Interviewer: Our antibody Fv covers a patch of loops, flanked by helix and strand residues, on the ATP-dependent Clp protease adapter protein ClpS from Candidatus Pelagibacter.

The target is: MNNLLKLPKNIRKKKINAPKKIALYLLNDDFTSMDFVVKILIMYFNKHNHEAEKLMIKVHTYGKALCGIYSLDIGITKRNAVNKYSRDNSYPLKCISKKI

The starting design is: VH: EVQLVESGGGLVKPGGSLRLSCAASGYSSSNKATHWVRQAPGKGLEWIGYIHTNSGFPHYNEKFKTRFTISVDKAKNSAYLQMNSLRAEDTAVYYCTRAEYDKRAFDYWGQGTLVTVSS VL: DIQMTQSPSSLSASVGDRVTITCRASEDIEDGLAWYQQKPGKVPKLLIYDASKLQTGVPSRFSGTGSGTDYTLTISSLQPEDVATYFCQQYLMYPRTFGQGTKLEIK

Predicted structure:
């Protein structure tokens, strides 16, 4: 149980060593179906249907879309899982990561 | 092997319109996209936009969005570029292109069709 | 829009020379880069995709390297048939954009 009198000083000044974050993007390609992109966004990025459809449209219109920001370990695991699942379903859909 | 053939180019006066066709043969994937790229004489390449043959939903380089329309006829395995309000700077060879599976780069190019916009 | 800047605009080299052409993107393109060769009077032909992957049927003297914003096409030993204009192209984002081209000639 943390002591509240000790906690405020350290917490208020801790931003110096914030954990690294990683941004995940889906890239558009000429072969992956729109429905599969929506499925990925729901299954792996916890988007609701309407939000997933909006992001899928963004992938198509801009070439990529931000799908979420995660801690480094979670983000890398999720990127690899999305890419593996895509290949297992015979789609070339690519998820990339960028440290922020 | 994929083969792409453009047609419909020609001479047109400024302010006129032309419709280009891109006929594809050699495979029947419903998830393929057709891109349009142009090259002014002696100049570089410029991407115009693309369309998925299955969905028929087009995407444009913003530069062309108000004057050019991309469409598809899935039954004919053909894509079209409708060009309106043509200007002298639209003079170019117009190509249609496609990518093979697992590529985003263009590995299939048609022979091109020349559009000349001149008084 | 991501701008692609090639250098040099033109160059002359002798048969057997090592030739390099560079391409700089205005922002990180995550290896979403292709190199095309366009011989005089011909349509563009894909040489390299994903920055470093050699297209089927392209001679092994062609190679691509680089990452981030800086990419290089190398011809290890120039041949007479390599006279062409070379273009880079990014495909990370729309609009897809091309470099302005590099015209390669034989001395």
């Amino acid at each position: 149980m943390n002591n509240l009198l000790k906690l405020p000083k350290n917490i208020r000044k801790k931003k110096i060593n914030a954990p690294k974050k990683i941004a995940l993007y889906l890239l558009n390609d000429d072969f992956t179906s729109m429905d599969f992109v929506v499925k990925i966004l729901i299954m792996y990025f916890n988007k609701h249907n309407h939000e997933a459809e909006k992001l899928m449209i963004k992938v198509h219109t801009y070439g990529k879309a931000l799908c979420g920001i995660y801690s480094l370990d979670i983000g890398i695991t999720k990127r690899n899982a999305v890419n593996k699942y895509s290949r297992d379903n015979s789609y070339p859909l690519k998820c990339i990561s960028k440290k922020i | 092997e994929v083969q792409l053939v453009e047609s419909g180019g020609g001479l047109v006066k400024p302010g006129g319109s032309l419709r280009l066709s891109c006929a594809a043969s050699g495979y029947s994937s419903s998830n393929k996209a057709t891109h349009w790229v142009r090259q002014a004489p002696g100049k570089g390449l410029e991407w115009i936009g693309y369309i998925h043959t299955n969905s028929g939903f087009p995407h444009y380089n913003e530069k062309f969005k108000t004057r050019f329309t991309i469409s598809v006829d899935k039954a004919k395995n053909s894509a079209y570029l409708q060009m309106n309000s043509l200007r002298a700077e639209d003079t170019a060879v117009y190509y249609c292109t496609r990518a093979e599976y697992d590529k985003r780069a263009f590995d299939y190019w048609g022979q091109g069709t020349l559009v000349t916009v001149s008084s | 829009d991501i701008q692609m800047t090639q250098s040099p605009s033109s160059l002359s080299a002798s048969v057997g020379d090592r030739v390099t052409i560079t391409c700089r993107a205005s922002e990180d393109i995550e290896d979403g880069l292709a190199w095309y060769q366009q011989k005089p009077g011909k349509v563009p032909k894909l040489l390299i995709y994903d920055a470093s992957k050699l297209q089927t049927g392209v001679p092994s003297r062609f190679s691509g390297t680089g990452s981030g914003t800086d990419y290089t096409l190398t011809i290890s030993s120039l041949q007479p048939e390599d006279v062409a204009t070379y273009f880079c192209q990014q495909y990370l984002m729309y609009p897809r954009t091309f470099g302005q081209g590099t015209k390669l000639e034989i001395k």

How should we read the results?

Designer: Every structure and binding change here is a computational prediction, not an observation. H: and L: mark the antibody's heavy and light chains, and unprefixed residues belong to the target. Numbering is sequential along each chain.

Interviewer: L:Tyr94, in CDR-L3, hydrogen-bonds to Asn28, rests against Tyr62 and Gly63, and pairs backbones with Tyr62. Evaluate L:Tyr94Asp: better binder, worse binder, or equivalent?

Designer: A far worse binder, by prediction. The mutant cannot be placed reliably, so its contacts are unknown. A short, charged side chain probably substitutes poorly for the ring. The start remains our working design.

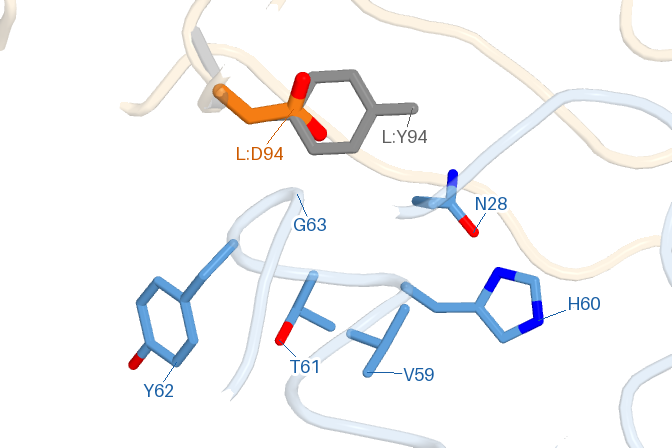
L:Tyr94Asp is laid onto the earlier pose near Asn28 and Tyr62, with the old side chain gray, the new one orange and target residues blue. The close-ups each come from a single predicted structure, whose polar contacts are dashed; the text counts only contacts that most of the models share.

Interviewer: H:Lys32, in CDR-H1, only grazes Asp30 and Phe31. Any binding penalty from H:Lys32Gly?

Designer: None; it's a large predicted bonus, and this becomes the working design. Glycine is just as peripheral. H:His35 gains packing against Asp30, while H:Tyr50 and H:His52 each lose a contact with His60. That hardly explains the gain; perhaps glycine lets the loop settle more comfortably.

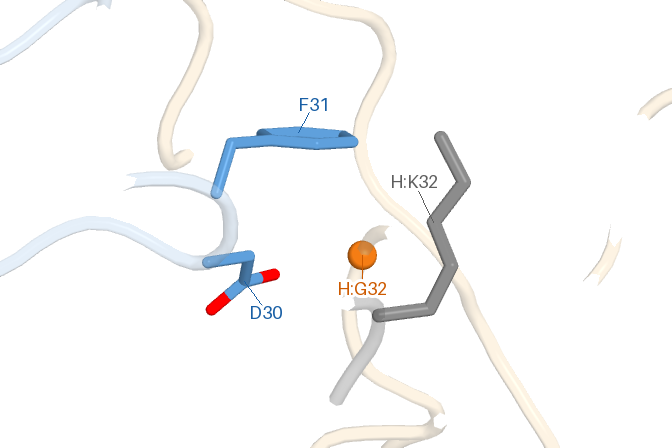
H:Lys32Gly is shown beside Asp30 and Phe31.

Interviewer: That glycine scarcely reaches Asp30 and Phe31. Is H:Gly32Leu likely to be harmful to binding?

Designer: Yes, predicted to be harmful. Leucine leans on Phe31, but contacts with His60, Met34 and Pro92 disappear elsewhere. Since lysine also fares worse, bulk here may disturb the fit. Glycine stays.

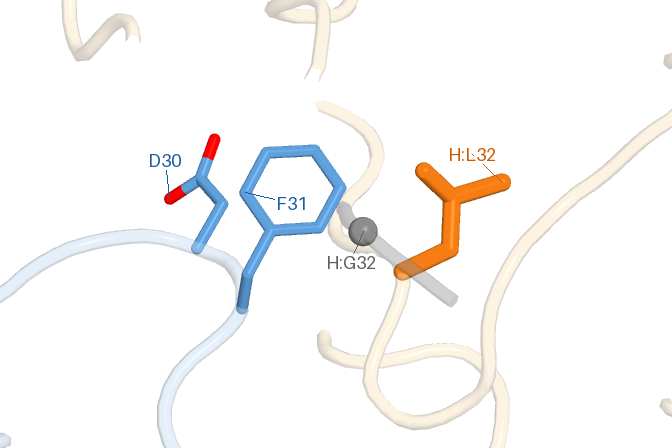
H:Gly32Leu is shown beside Asp30 and Phe31.

Interviewer: H:His52, in CDR-H2, lies against Asp30. Is H:His52Arg better, worse, or equivalent?

Designer: A better binder in the model, so we keep it. Arginine lies along Asp30 and Phe31 and hydrogen-bonds to the backbone of Asp30 and Thr32, while H:Tyr50 regains its bond to the His60 backbone. Arginine's reach and hydrogen-bond donors probably suit this loop's carbonyls.

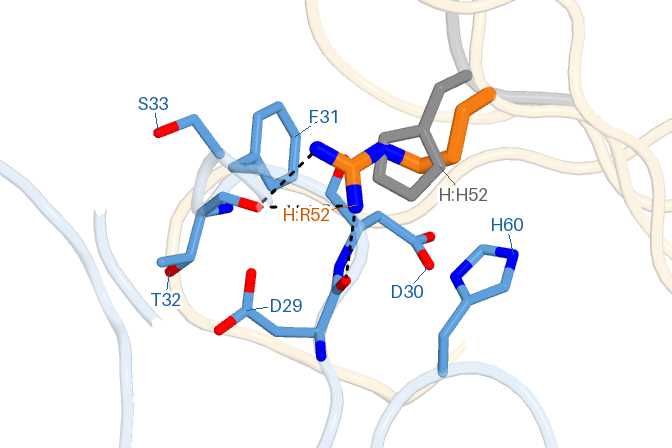
H:His52Arg appears with Asp30, Phe31 and Thr32.

Interviewer: L:Glu30, in CDR-L1, touches Ile96 and forms a salt bridge with Lys98. Any penalty from L:Glu30His?

Designer: None predicted, and no bonus either. Histidine sits against both residues, which may offset the lost salt bridge. We retain glutamate.

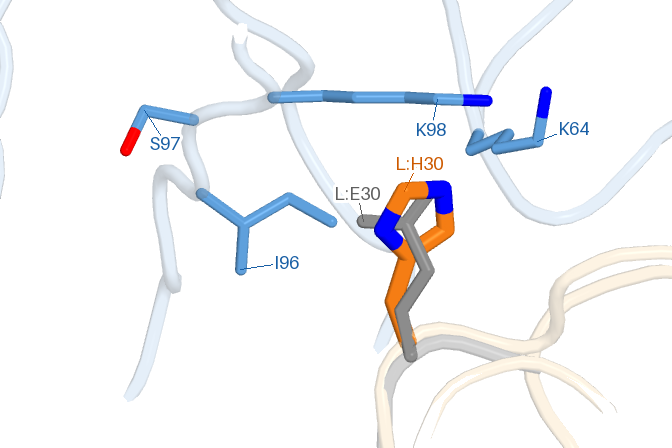
L:Glu30His appears with Ile96 and Lys98.

Interviewer: Back to L:Tyr94, bonded to Asn28 and nestled against it, Tyr62 and Gly63. Is L:Tyr94Phe likely to be harmful?

Designer: No, it's predicted to be beneficial, and it joins the working design. The Asn28 hydrogen bond goes, as does H:Arg52's packing against Phe31. But the backbone bond to Tyr62 survives, and the ring adds His60 and Thr61 to its neighbours. This site seems to value ring packing over the hydroxyl.

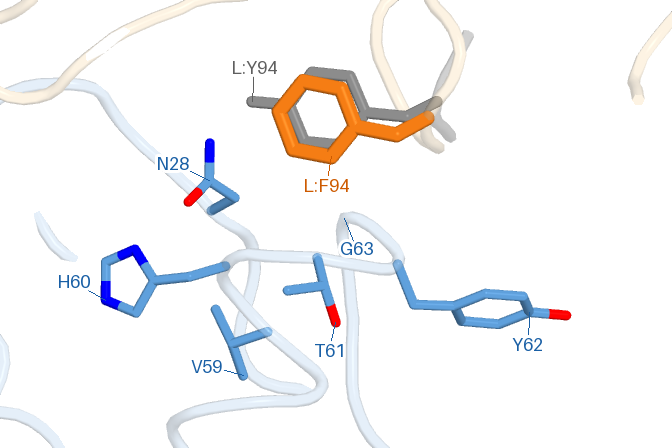
L:Tyr94Phe is shown among Asn28, His60, Thr61, Tyr62 and Gly63.

Interviewer: H:Arg104, in CDR-H3, rests on Asp29, close to the like charge of Lys94. Evaluate H:Arg104Tyr.

Designer: A far worse binder, as computed. Tyrosine still touches Asp29 and removes the like-charge pairing, so the contacts don't explain it. Arginine's attraction to acidic Asp29 may matter more than any repulsion. Arginine stays.

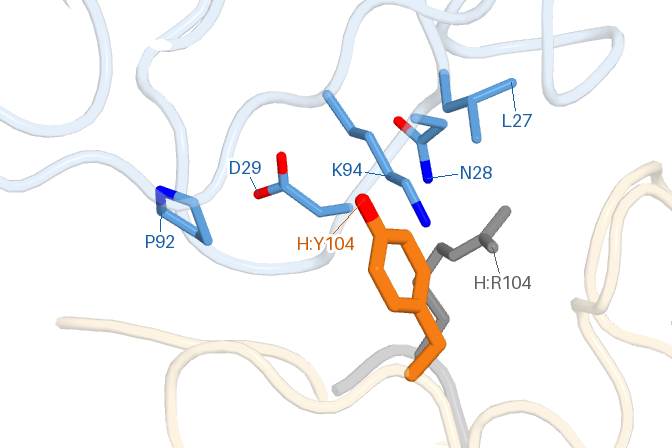
H:Arg104Tyr appears near Asp29 and Lys94.

Interviewer: H:Ser55, in CDR-H2, brushes Met34, and H:Ala99, in CDR-H3, brushes Asp30 and Phe31. Any penalty from H:Ser55Glu/H:Ala99Thr?

Designer: None; the model gives a bonus, and both changes carry forward. Glutamate packs against Met34 and hydrogen-bonds to its backbone, while threonine bonds to Asp30. H:Arg52 trades its Asp30 contacts for packing on Met34. Either new bond could help, but neither change is tested alone.

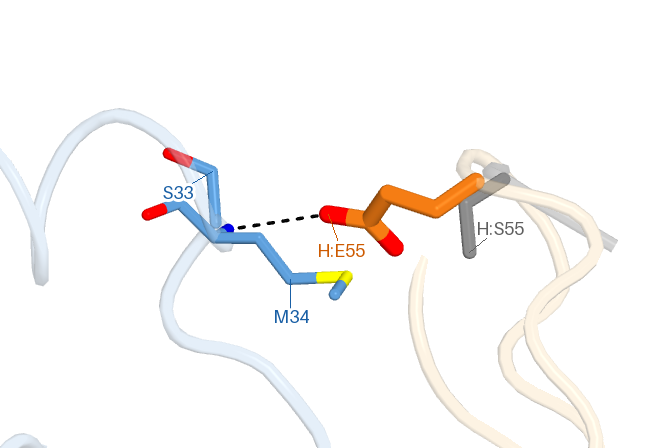
H:Ser55Glu is shown beside Ser33 and Met34.

Interviewer: H:Asn31, in CDR-H1, now only skims Phe31. Is H:Asn31Val likely to hurt?

Designer: No, it's expected to be neutral. Valine meets Phe31 more fully, but that apparently adds little. We keep asparagine.

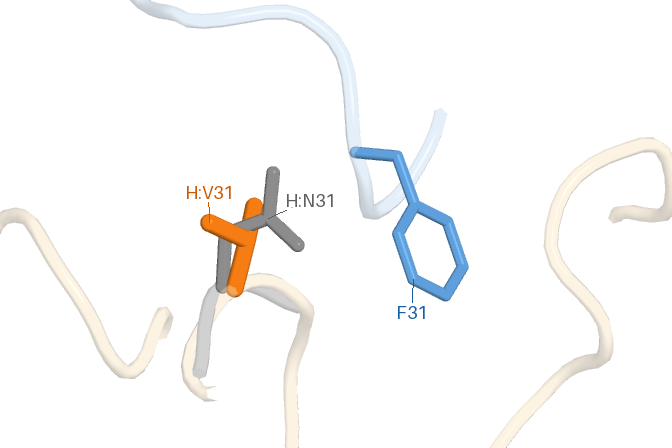
H:Asn31Val is shown beside Phe31.

Interviewer: H:Thr99 bonds to Asp30, and L:Phe94 fits against Asn28 and the stretch from His60 to Gly63. Evaluate H:Thr99Ile/L:Phe94Trp: better, worse, or equivalent?

Designer: Worse in predicted binding, so we take neither. Isoleucine cannot make the Asp30 bond, and tryptophan loses His60. H:Asp102 gains Pro92, but CDR-H2 loses packing against Met34 and Ile57. The missing hydroxyl, the larger ring, or both could be responsible.

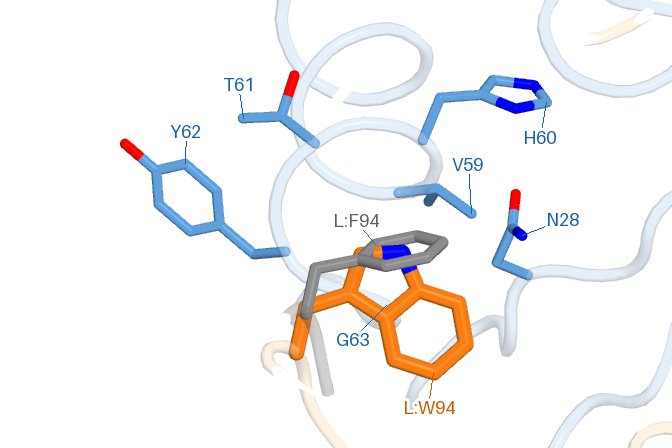
L:Phe94Trp appears with Asn28, His60 and Tyr62.

Interviewer: L:Gly32, in CDR-L1, has no consistent contact with the target. Does L:Gly32Gln cost anything?

Designer: No cost is predicted, and no gain. Glutamine reaches Leu27, H:Arg104 gains contacts with Leu27 and Asn28, and H:Tyr50 bonds to Asn28. Extra contacts evidently need not improve a design. Glycine remains.

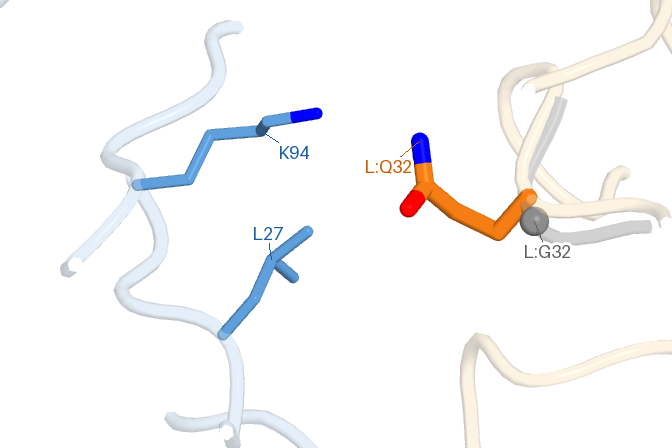
L:Gly32Gln appears near Leu27 and Lys94.

Interviewer: L:Phe94 still lies against Asn28 and His60 through Gly63. Is L:Phe94Thr likely to be harmful?

Designer: Yes, the model expects harm. Threonine keeps the Tyr62 contacts and bonds to the Thr61 backbone, but loses the ring's other packing. CDR-H2 contacts also shift, with H:Phe57 leaving Ile57 and His60. New hydrogen bonds apparently cannot replace the ring, so phenylalanine stays.

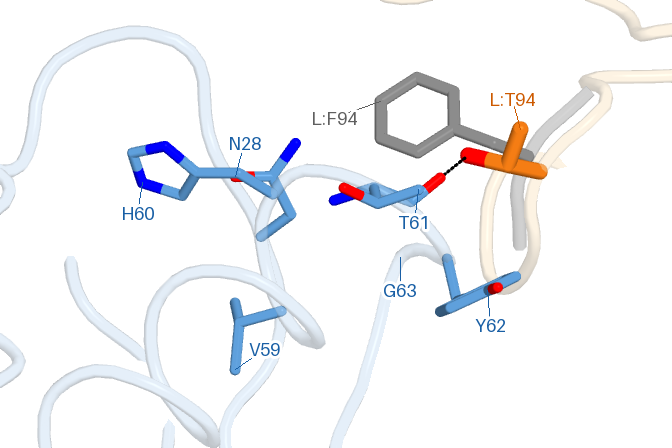
L:Phe94Thr is shown with Asn28, Thr61 and Tyr62.

Interviewer: Next door, L:Met93 rests on Tyr62 and Lys64. How does L:Met93Ile compare?

Designer: Equivalent, by prediction. Isoleucine touches the same pair, suggesting either hydrophobic side chain serves. Elsewhere, H:Tyr50 gains bonds to Asn28 and His60, while some packing against Met34 and Thr61 goes. The working design is unchanged.

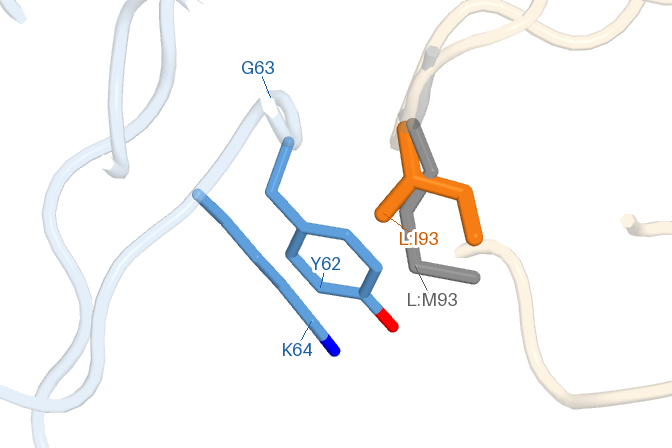
L:Met93Ile is shown with Tyr62, Gly63 and Lys64.

Interviewer: H:Tyr50, in CDR-H2, hydrogen-bonds to the His60 backbone. Any binding penalty from H:Tyr50Ile?

Designer: Yes, a predicted penalty. Isoleucine loses that bond and merely grazes Asp30. H:Arg52 shifts from Met34 to His60, and H:Phe57 loses Ile57 and Thr61. Tyrosine's length and hydroxyl probably help seat the whole loop, and we keep it.

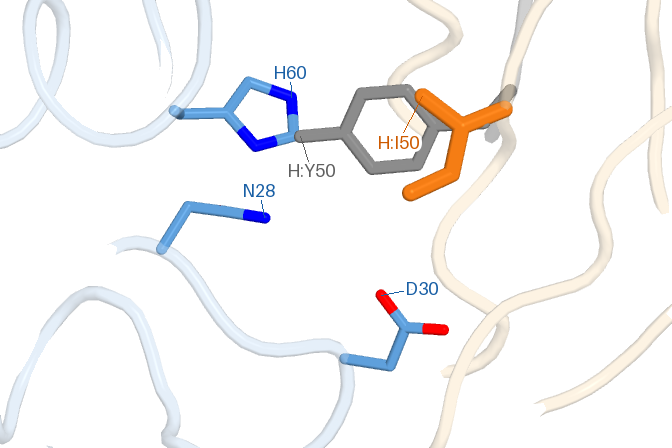
H:Tyr50Ile appears with Asn28, Asp30 and His60.

Interviewer: L:Glu30 still touches Ile96 and pairs with Lys98. Is L:Glu30Asp likely to do harm?

Designer: No, it's modelled as neutral. Aspartate preserves both the packing and the salt bridge. Given the histidine mutant, this position seems tolerant. Glutamate stays.

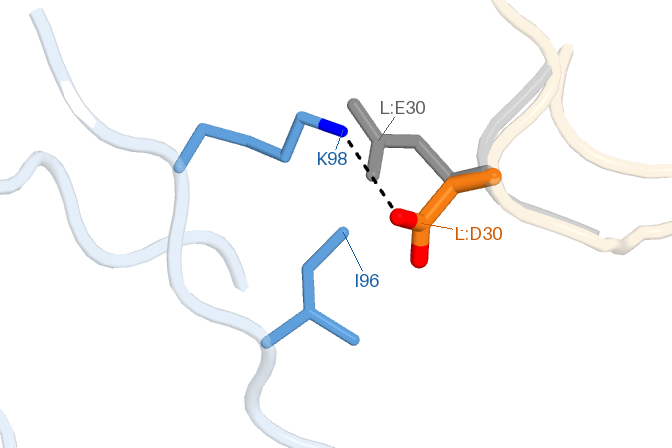
L:Glu30Asp appears with Ile96 and Lys98.

Interviewer: H:Tyr101, in CDR-H3, lies against Phe31 and Pro92 and bonds to the backbone of Ser90 and Tyr91. Evaluate H:Tyr101Asp.

Designer: A far worse binder in the prediction, so tyrosine remains. Aspartate keeps only a glancing contact with Phe31, and CDR-H2 loses packing around Met34, Ile57 and His60, although H:His59 now meets His60. A small charged group probably can neither cover this hydrophobic patch nor reach the backbone beyond.

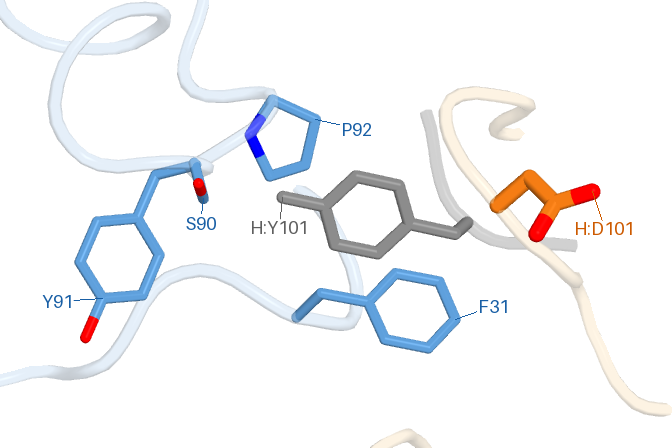
H:Tyr101Asp is shown with Phe31, Ser90, Tyr91 and Pro92.

Interviewer: Which design is best overall?

Designer: The one carrying H:Lys32Gly/H:His52Arg/H:Ser55Glu/H:Ala99Thr/L:Tyr94Phe. It is predicted to bind far better than the start, and its interface is modelled with confidence.

Its sequence is: VH: EVQLVESGGGLVKPGGSLRLSCAASGYSSSNGATHWVRQAPGKGLEWIGYIRTNEGFPHYNEKFKTRFTISVDKAKNSAYLQMNSLRAEDTAVYYCTRTEYDKRAFDYWGQGTLVTVSS VL: DIQMTQSPSSLSASVGDRVTITCRASEDIEDGLAWYQQKPGKVPKLLIYDASKLQTGVPSRFSGTGSGTDYTLTISSLQPEDVATYFCQQYLMFPRTFGQGTKLEIK

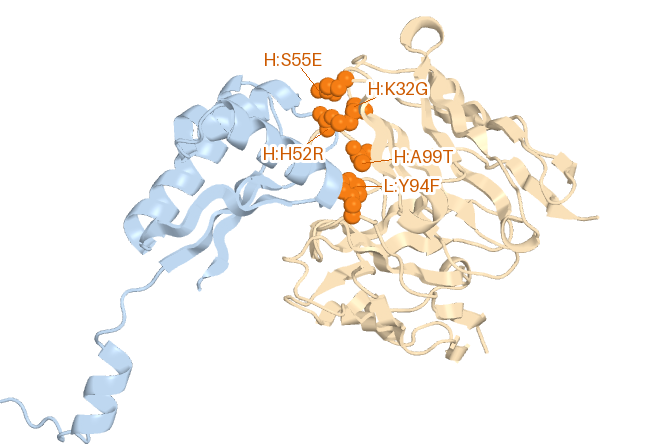
The final complex shows the target in pale blue and the binder in pale orange, with changed side chains as orange spheres.

Interviewer: What does this target want from a binder?

Designer: The predictions favor aromatic anchors: L:Phe94 against Asn28 and His60 through Gly63, H:Tyr101 across Phe31 and Pro92, and H:Tyr50 reaching the His60 backbone. Both tyrosines bond to target backbone, whereas L:Phe94 does better without a hydroxyl.

Around the acidic loop holding Asp29 and Asp30, they favor long, positive side chains at H:Arg52 and H:Arg104, with tiny H:Gly32 nearby. H:Glu55 and H:Thr99 are favored as a pair, bonding to the Met34 backbone and to Asp30.

They argue against replacing the anchors with smaller, nonaromatic residues, especially aspartate at L:Phe94 or H:Tyr101. They also disfavor bulk at H:Gly32, tyrosine at H:Arg104, and the combination H:Thr99Ile/L:Phe94Trp. The changes tried at H:Asn31, L:Glu30, L:Gly32 and L:Met93 leave predicted binding about the same, even where they add contacts.